The binder in this tutorial covers a long, helical face of the flagellar biosynthesis protein FlgN from Rhodobacterales. Hydrophobic side chains and small alanines and glycines make up much of this surface, with charged residues in its middle and along its edges. The binder, an 80-residue miniprotein, lays its first helix along that face.

Target sequence: MTSEQSACVTAIKALNGVLRQEIKALQAGDFVAVQELQAEKERLGAELKAAASLLDDSARLELRREFAALAGLIEQDRVLLERVASAAGDVGRELRRIRDRHSLGGLYGKSGQTQERPQAGSARIDASL

Starting binder sequence: NLIKKIIKINFPIKIEVFFNLKIILILLELMVDEDDEDSEESKKKIKKQKKFVEKLEEIMEDNDDPEEIVEKFEDVIKKL

Predicted complex (target, then binder):
């Protein structure tokens, strides 16, 4: 095994570990832990890129199982990341939609009246700032 | 306050998506067989992926505000 191939395997194994920690953190809703993993994940990605760029065709074939395993963990992570982003995005879009409705269509509504009082809608939306 | 809390969740999530896309691009390039007839389709996918990664890298370089980064990432990803 060349030094480049050894560095590549080391980076892949470390990335697998980081991705498993990220998956666990996402499942627990621990976004601080997710953020704390970012620097290590970025560093390992750069190390993988550097080592992989030096692999010959034989080394690439020898490591196909390692590449596939890493890709599988990334897919698991992607699904969780997408679920969290979709949930957070839905709430953010709904809050913006409520804010825009009050600013653009103060006369919108089936009753044809804005709800200037009580302050439940307008004041609470503005307090989100 | 609630919108700011949502951005604090969304920003690290978008960063992790960005890092995953970079790693997947590396893996795609390593697994492509240049002699295979399907390699032309794979090369087109890799070129498209490279353009997305480059666009996201520009957003990261040009912006310091997490809210702005999240919004620009969402715009790029929706064009996928």
């Amino acid at each position: 095994m060349t030094s480049e191939q050894s560095a590549c395997v080391t980076a892949i194994k470390a990335l697998n570990g980081v991705l498993r920690q990220e998956i666990k953190a996402l499942q627990a809703g621990d976004f601080v832990a997710v953020q704390e993993l970012q620097a290590e994940k970025e560093r390992l990605g750069a190390e993988l890129k550097a080592a992989a760029s030096l692999l010959d065709d034989s080394a690439r074939l020898e490591l196909r199982r390692e590449f596939a395993a890493l890709a599988g963990l990334i897919e698991q992570d992607r699904v969780l990341l997408e679920r969290v982003a979709s949930a957070a995005g839905d709430v953010g879009r709904e809050l913006r939609r409520i804010r825009d409705r009050h600013s653009l269509g103060g006369l919108y509504g089936k009753s044809g009246q804005t709800q200037e009082r009580p302050q439940a809608g307008s004041a609470r939306i503005d307090a989100s700032l | 306050n609630l919108i700011k809390k949502i951005i604090k969740i969304n920003f690290p999530i978008k960063i992790e998506v960005f890092f995953n896309l970079k790693i997947i691009l590396i893996l795609l390039e390593l697994m492509v067989d240049e002699d295979d007839e399907d390699s032309e389709e794979s090369k087109k996918k890799i070129k498209k992926q490279k353009k997305f990664v480059e666009k996201l890298e520009e957003i990261m370089e040009d912006n310091d505000d997490p809210e702005e980064i999240v919004e620009k990432f969402e715009d790029v990803i929706k064009k996928l």

All the structures here are computed, and every shift in binding is a prediction, not a measurement. Each design makes one substitution in the working design, meaning the best one so far, and is compared with it. At the outset, that is the starting sequence.

What happens when N20D turns an amide in the binder's first helix into an acid? Predicted affinity stays about the same. N20 hydrogen bonds to the target's K41 and D77 and rests against I74. The aspartate forms a salt bridge with K41 and reaches R78, but it also brings a negative charge close to the target's E22 and D77. Attraction and repulsion may roughly cancel in this patch of mixed charge, and the working design keeps N20.

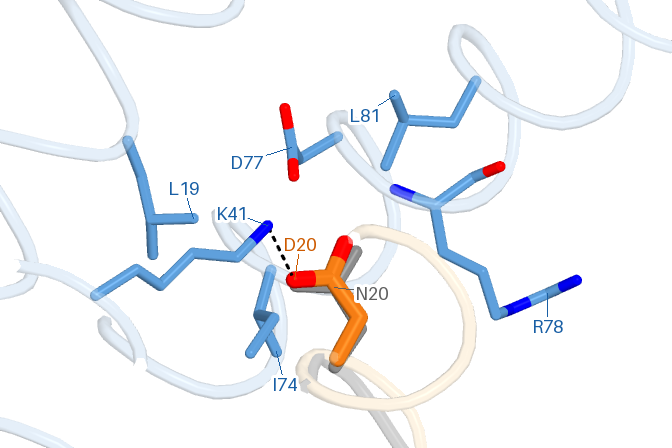
N20D is shown with the old side chain in gray, the new one in orange and target residues, including K41, I74, D77 and R78, in blue. Throughout, dashed lines are the polar contacts of just the one model drawn; only those that persist from model to model count as bonds in the text.

How does E16W, a large aromatic one turn earlier in the helix, fare? The predicted effect is negative. E16 lies against the target's V34, Q38 and L81, hydrogen bonding to Q38 and pairing with K41, although the like-charged E22 is nearby. Tryptophan gives up the salt bridge and reaches toward the target's F31 and Q35. The binder shifts, and its I6 and I9 lose their contacts with A88 and F31 respectively. The ring seems to be accommodated at the expense of packing elsewhere, so it is not kept.

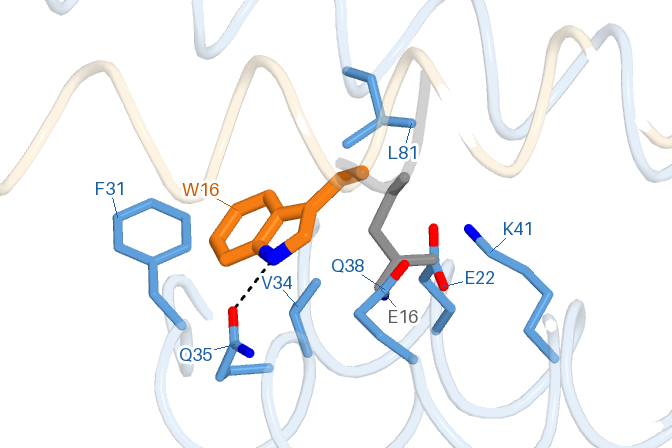
E16W is shown with the target's F31, V34, Q35, Q38 and K41.

Does L27I, which moves the branch in a hydrophobic side chain, make a difference? The modelled interaction is essentially unchanged. Farther along the first helix, leucine and isoleucine both pack against the target's F67, L70 and A71. This nonpolar patch appears to accept either shape at this size, and L27 stays.

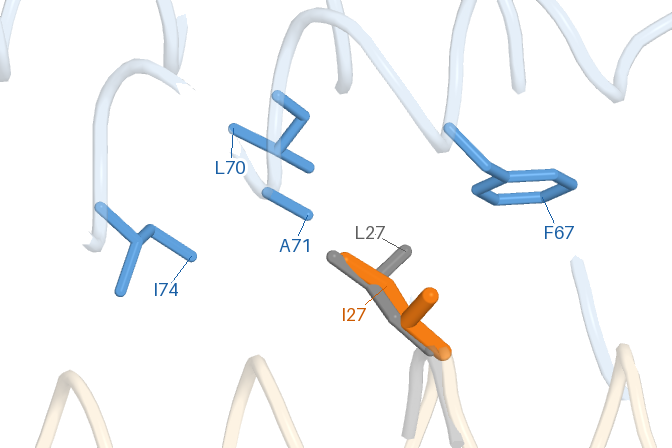
L27I is shown beside the target's F67, L70, A71 and I74.

What about the reverse swap next door, I26L? This design is expected to bind about as well as the working design. Both side chains touch the target's L48 and K49, whose long carbon chain can serve as a packing surface. With the same partners and the same chemistry, there is little to separate them, and I26 remains.

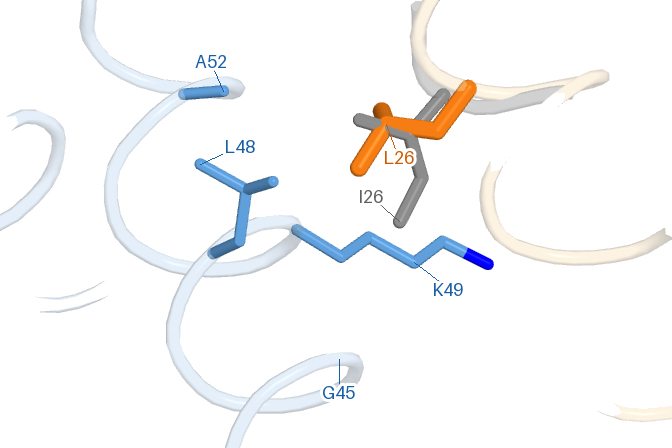
I26L is shown with the target's G45, L48, K49 and A52.

What does L2F do at the very beginning of the helix? The predicted effect is neutral. Leucine rests on the target's L95, and phenylalanine does the same without finding another partner. The extra bulk apparently has nothing more to cover, so the substitution is left behind.

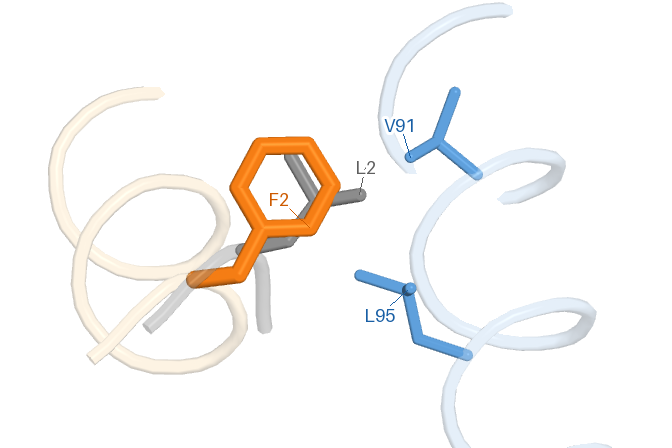
L2F is shown near the target's V91 and L95.

How does the design respond when E16R reverses a charge? Predicted affinity is much lower. Arginine still touches the target's V34, Q38 and L81, and it hydrogen bonds to Q38 and the backbone of V34, but the salt bridge with K41 is gone. Elsewhere, the binder's I9 loses the target's F31, and its P12 and F19 lose their contacts with Q38. Charge may contribute, though it need not be the whole explanation: like tryptophan, this large side chain seems to disturb how its neighbors sit. E16 is retained.

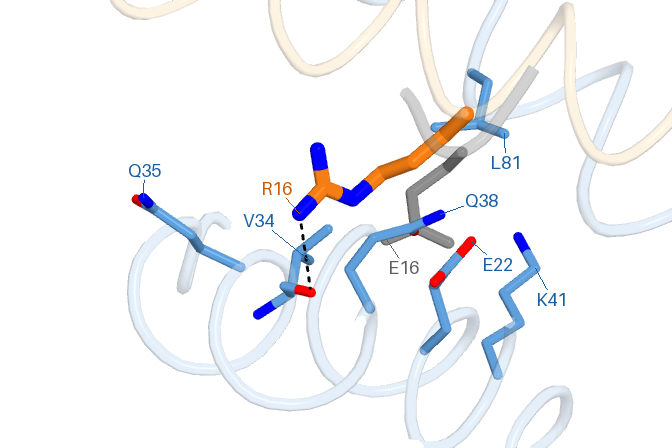
E16R is shown among the target's E22, V34, Q38, K41 and L81.

What comes of placing arginine a turn farther along, with N20R? The design is expected to be a much weaker binder. No reliable bound arrangement emerges for it, so there are no new contacts to interpret. The original asparagine sits between the target's K41 and D77, and one possibility is that a long, positive side chain cannot fit where a short amide or acid can. The working design is unchanged.

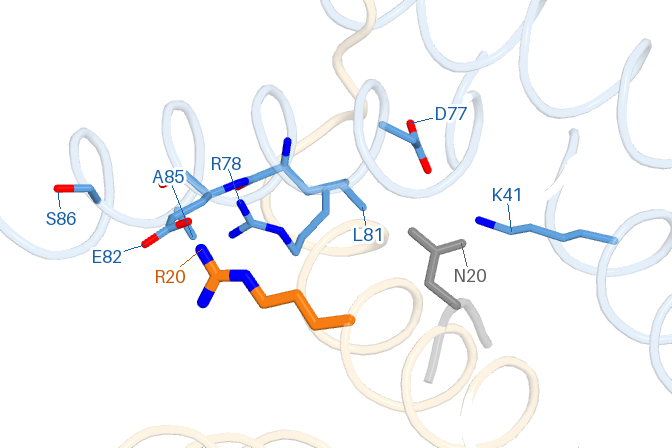
N20R is laid onto the earlier design's pose, with the target's K41, D77, R78 and L81.

What is the effect of E29D, which shortens an acid near the end of the first helix? The modelled interaction gets weaker. Both glutamate and aspartate only graze the target's R60, so the contacts do not explain the loss. Aspartate is generally less favorable in a helix, which could matter here, but that is only an inference. E29 stays.

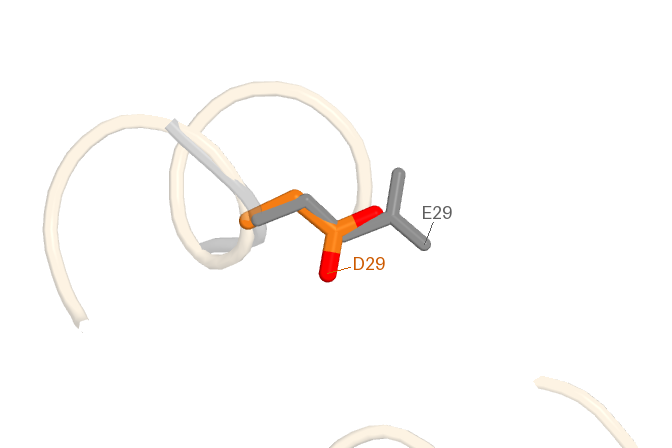
E29D is shown alone, with no target residue close enough to be drawn.

How does K14Y, trading a flexible, charged side chain for an aromatic one, turn out? Predicted affinity is higher. K14, in the first helix, hardly reaches the target's A85, whereas tyrosine packs against it. The binder's I6 also gains a contact with the target's G92. Alanine's small side chain leaves room for a ring to lie close to the target helix, which plausibly turns a marginal position into a useful one. This becomes the working design.

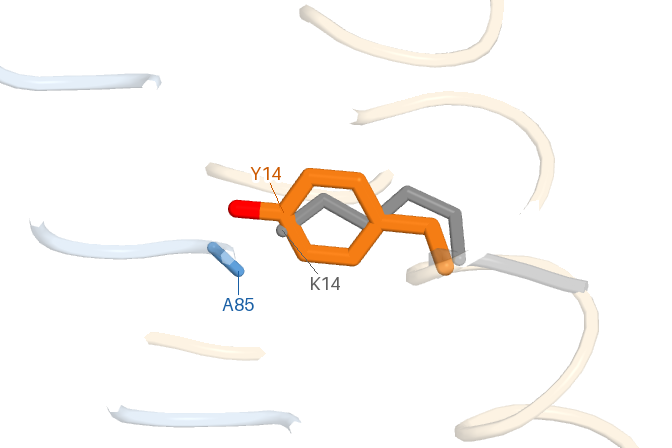
K14Y is shown next to the target's A85.

With Y14 in place, what does I9F do? The predicted effect is strongly positive. I9 packs only against the target's F31, while phenylalanine keeps that contact and extends to V84 and A88. The binder settles into a shifted position, in which its N10 packs on A85 and hydrogen bonds to that residue's backbone. There are losses too: the binder's I13 leaves F31 and V84, and the backbone of its P12 no longer bonds to Q38. The ring seems to take over this hydrophobic patch and fill it better, although the repositioning may contribute as well. The working design now carries I9F + K14Y.

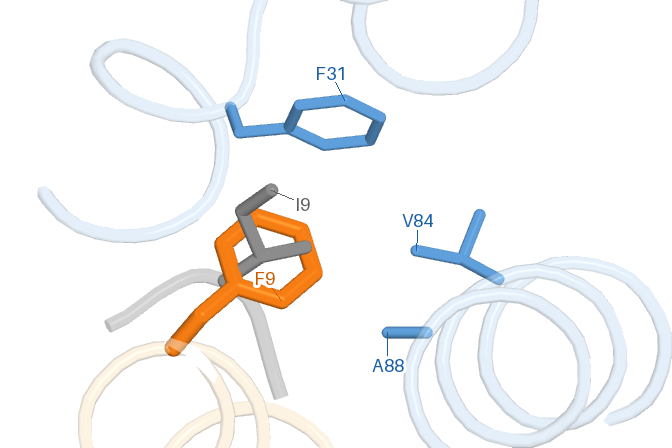
I9F is shown with the target's F31, V84 and A88.

How does N20D behave in this new setting? Predicted affinity again holds about level. N20 now bonds to the backbone of the target's I74 as well as to K41 and D77, and it packs on I74 and R78. Aspartate keeps that packing, pairs with K41 and bonds to the backbone of R78, but once more sits near the acidic E22 and D77. The same trade appears to apply, and N20 is kept.

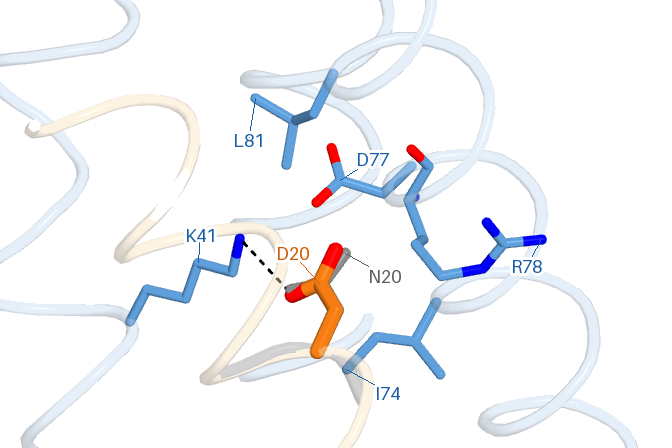
N20D is shown with the target's K41, I74, D77, R78 and L81.

What follows from introducing a ring with L27F? The modelled interaction gets much weaker. Leucine packs on the target's F67, L70 and A71, while phenylalanine loses L70 and touches A68 instead. The binder's N20 also loses its bond to the I74 backbone and its packing on R78. Since isoleucine was tolerated, the likely problem is size or shape: the ring may be unable to settle as deeply, disturbing the helix nearby. The working design keeps L27.

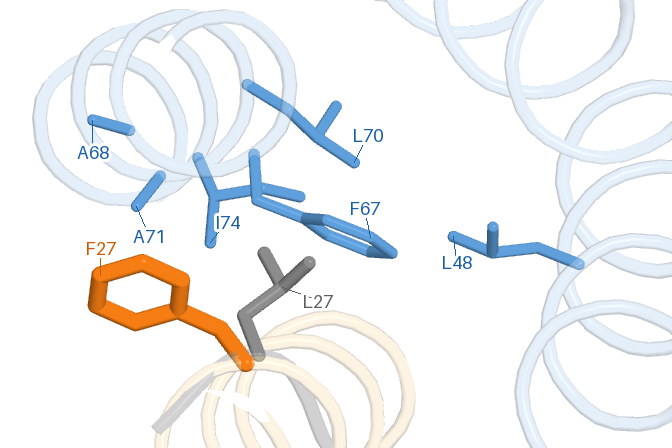
L27F is shown among the target's F67, A68, L70 and A71.

And how is the same ring received one position earlier, as I26F? The predicted effect is negligible. In the working design, I26 touches the target's K49. Phenylalanine adds A52, and the binder's I23 picks up K49 too. This position seems to have room to spare, but the added contacts bring no clear predicted benefit, so I26 stays.

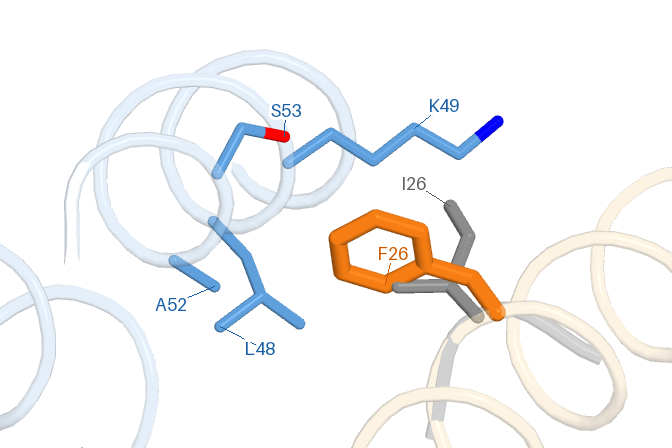
I26F is shown with the target's L48, K49, A52 and S53.

What does L2Y, an aromatic with a polar tip, change? The design is expected to be neither a stronger nor a weaker binder. Tyrosine lies on the target's L95 as leucine does, while the binder's I3 loses its contact there. Together with the phenylalanine result, this suggests that the end of the helix is indifferent among these side chains. L2 is retained.

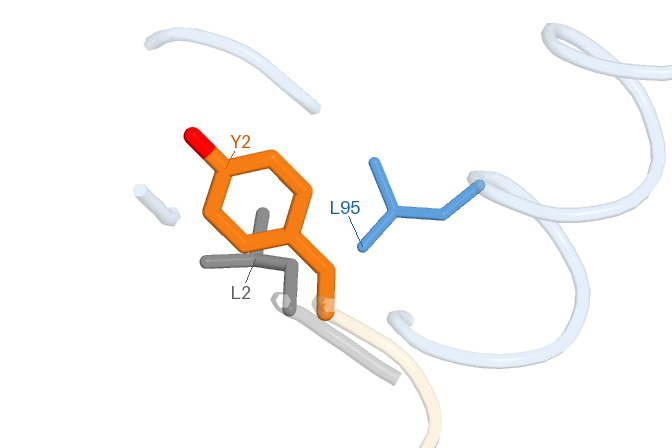
L2Y is shown beside the target's L95.

How does the working design take the charge reversal E16K? Predicted affinity is about the same. E16 now pairs with the target's K41 while lying near both E22 and D77. Lysine gives up the salt bridge and that repulsion together, keeps the packing on Q38 and L81, touches V34 and hydrogen bonds to Q35. A positive charge is therefore not ruled out here. Arginine was tested before I9F + K14Y, so either its bulkier tip or the different setting could account for the contrast. E16 stays.

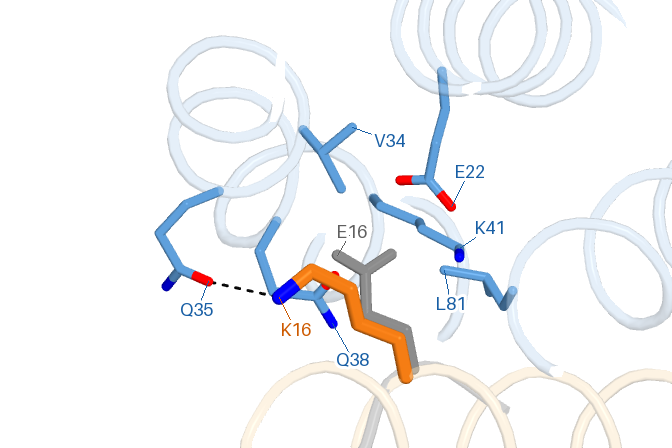
E16K is shown with the target's E22, V34, Q35, Q38 and K41.

What happens with E71R, a charge reversal in the binder's third helix? The modelled interaction hardly changes. E71 forms a salt bridge with the target's R96, whereas arginine finds no consistent partner. That pairing seems dispensable, perhaps because it is exposed to water and the binder's E67 can also pair with R96. The substitution is not adopted.

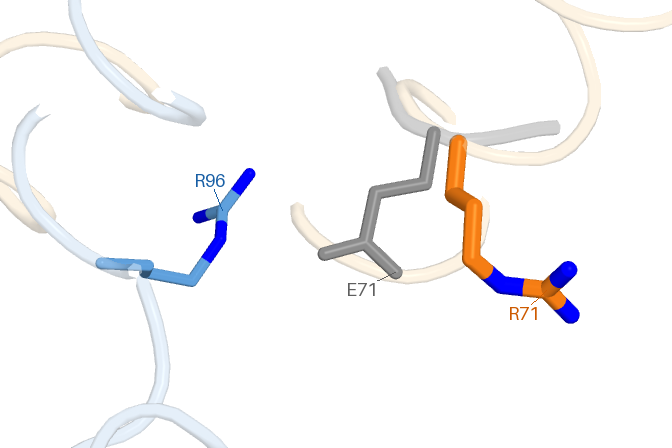
E71R is shown near the target's R96.

How does E16L, replacing the acid with a hydrocarbon, compare? The predicted effect is close to nil. Leucine preserves the packing on the target's Q38 and L81 but has no charge to attract K41 or repel E22 and D77. This suggests that glutamate's favorable and unfavorable interactions roughly balance in this setting. The working design remains as it is.

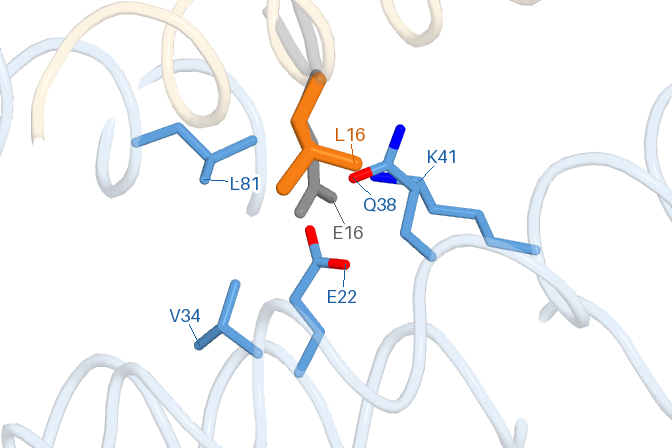
E16L is shown with the target's E22, Q38, K41 and L81.

What is the result of F19M, which exchanges a ring for a flexible chain? This design is expected to be a weaker binder. F19, midway along the first helix, lies across the target's K41, E42 and G45. Methionine keeps K41 and E42 but touches Q38 in place of G45, and the binder's I77 loses its contact with the target's E82. A flat ring probably covers the surface left open by glycine better than a slender chain does. F19 is kept.

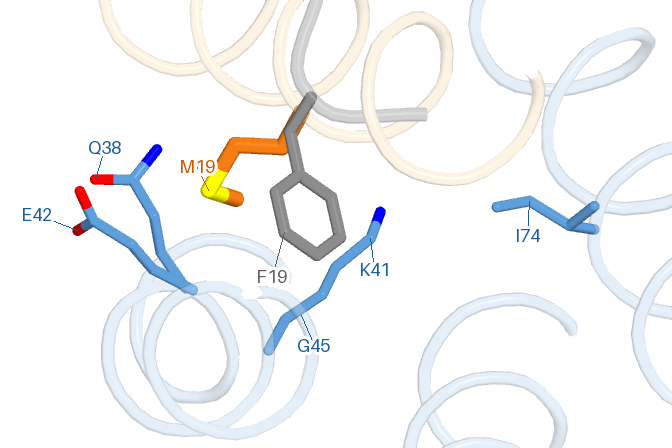
F19M is shown with the target's Q38, K41, E42 and G45.

Where does E16N, a short, neutral amide, leave the design? Predicted affinity is essentially unchanged. Asparagine replaces glutamate's charged interactions with hydrogen bonds to the target's E22, Q38 and K41, and it still packs on Q38 and L81. The binder's F19, however, loses its contact with G45. The new hydrogen bonds appear to do no more than make up for what is lost, and E16 stays.

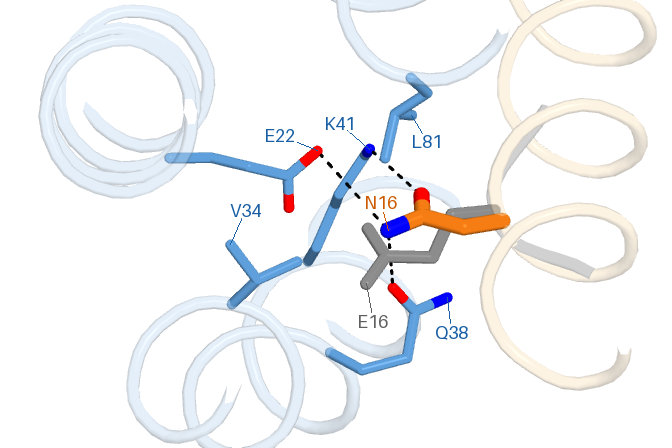
E16N is shown among the target's E22, Q38, K41 and L81.

The best design overall is thus I9F + K14Y. Its predicted affinity is much higher than that of the starting design, and its interface is modelled with confidence.

Final binder sequence: NLIKKIIKFNFPIYIEVFFNLKIILILLELMVDEDDEDSEESKKKIKKQKKFVEKLEEIMEDNDDPEEIVEKFEDVIKKL

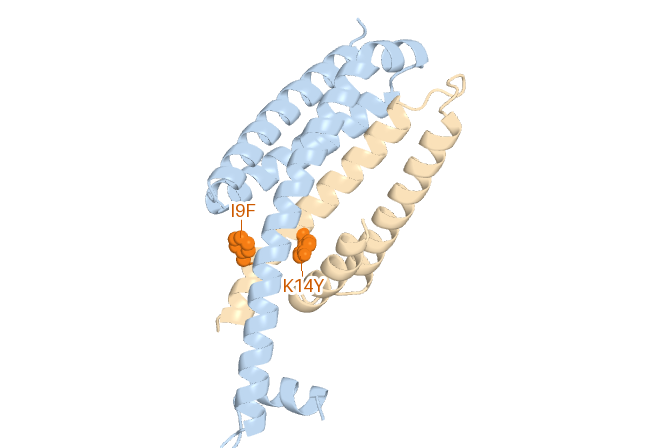
The whole final complex is shown with the target in pale blue, the binder in pale orange and the side chains that differ from the start as orange spheres.

For this target, the predictions favor a long helix with hydrophobic side chains sized to each patch. Rings suit binder position 9, against the target's F31, V84 and A88, position 14, over A85, and position 19, across K41, E42 and G45. Position 27 favors leucine or isoleucine against the target's F67, L70 and A71, and position 20 favors a short asparagine or aspartate near K41. The binder's I6, I13, V17, I23, I24, L30 and M31 extend the modelled hydrophobic contact, though none was varied.

There is more freedom at binder positions 2 and 26, which accept aliphatic or aromatic side chains, and at 71, whose salt bridge appears optional. With F9 and Y14 present, position 16 accepts glutamate, lysine, leucine or asparagine. The predictions argue against tryptophan or arginine at 16, at least in the starting design, and against methionine at 19, arginine at 20, phenylalanine at 27 and aspartate at 29. On this surface, they favor well-fitted nonpolar packing over rearranged charges.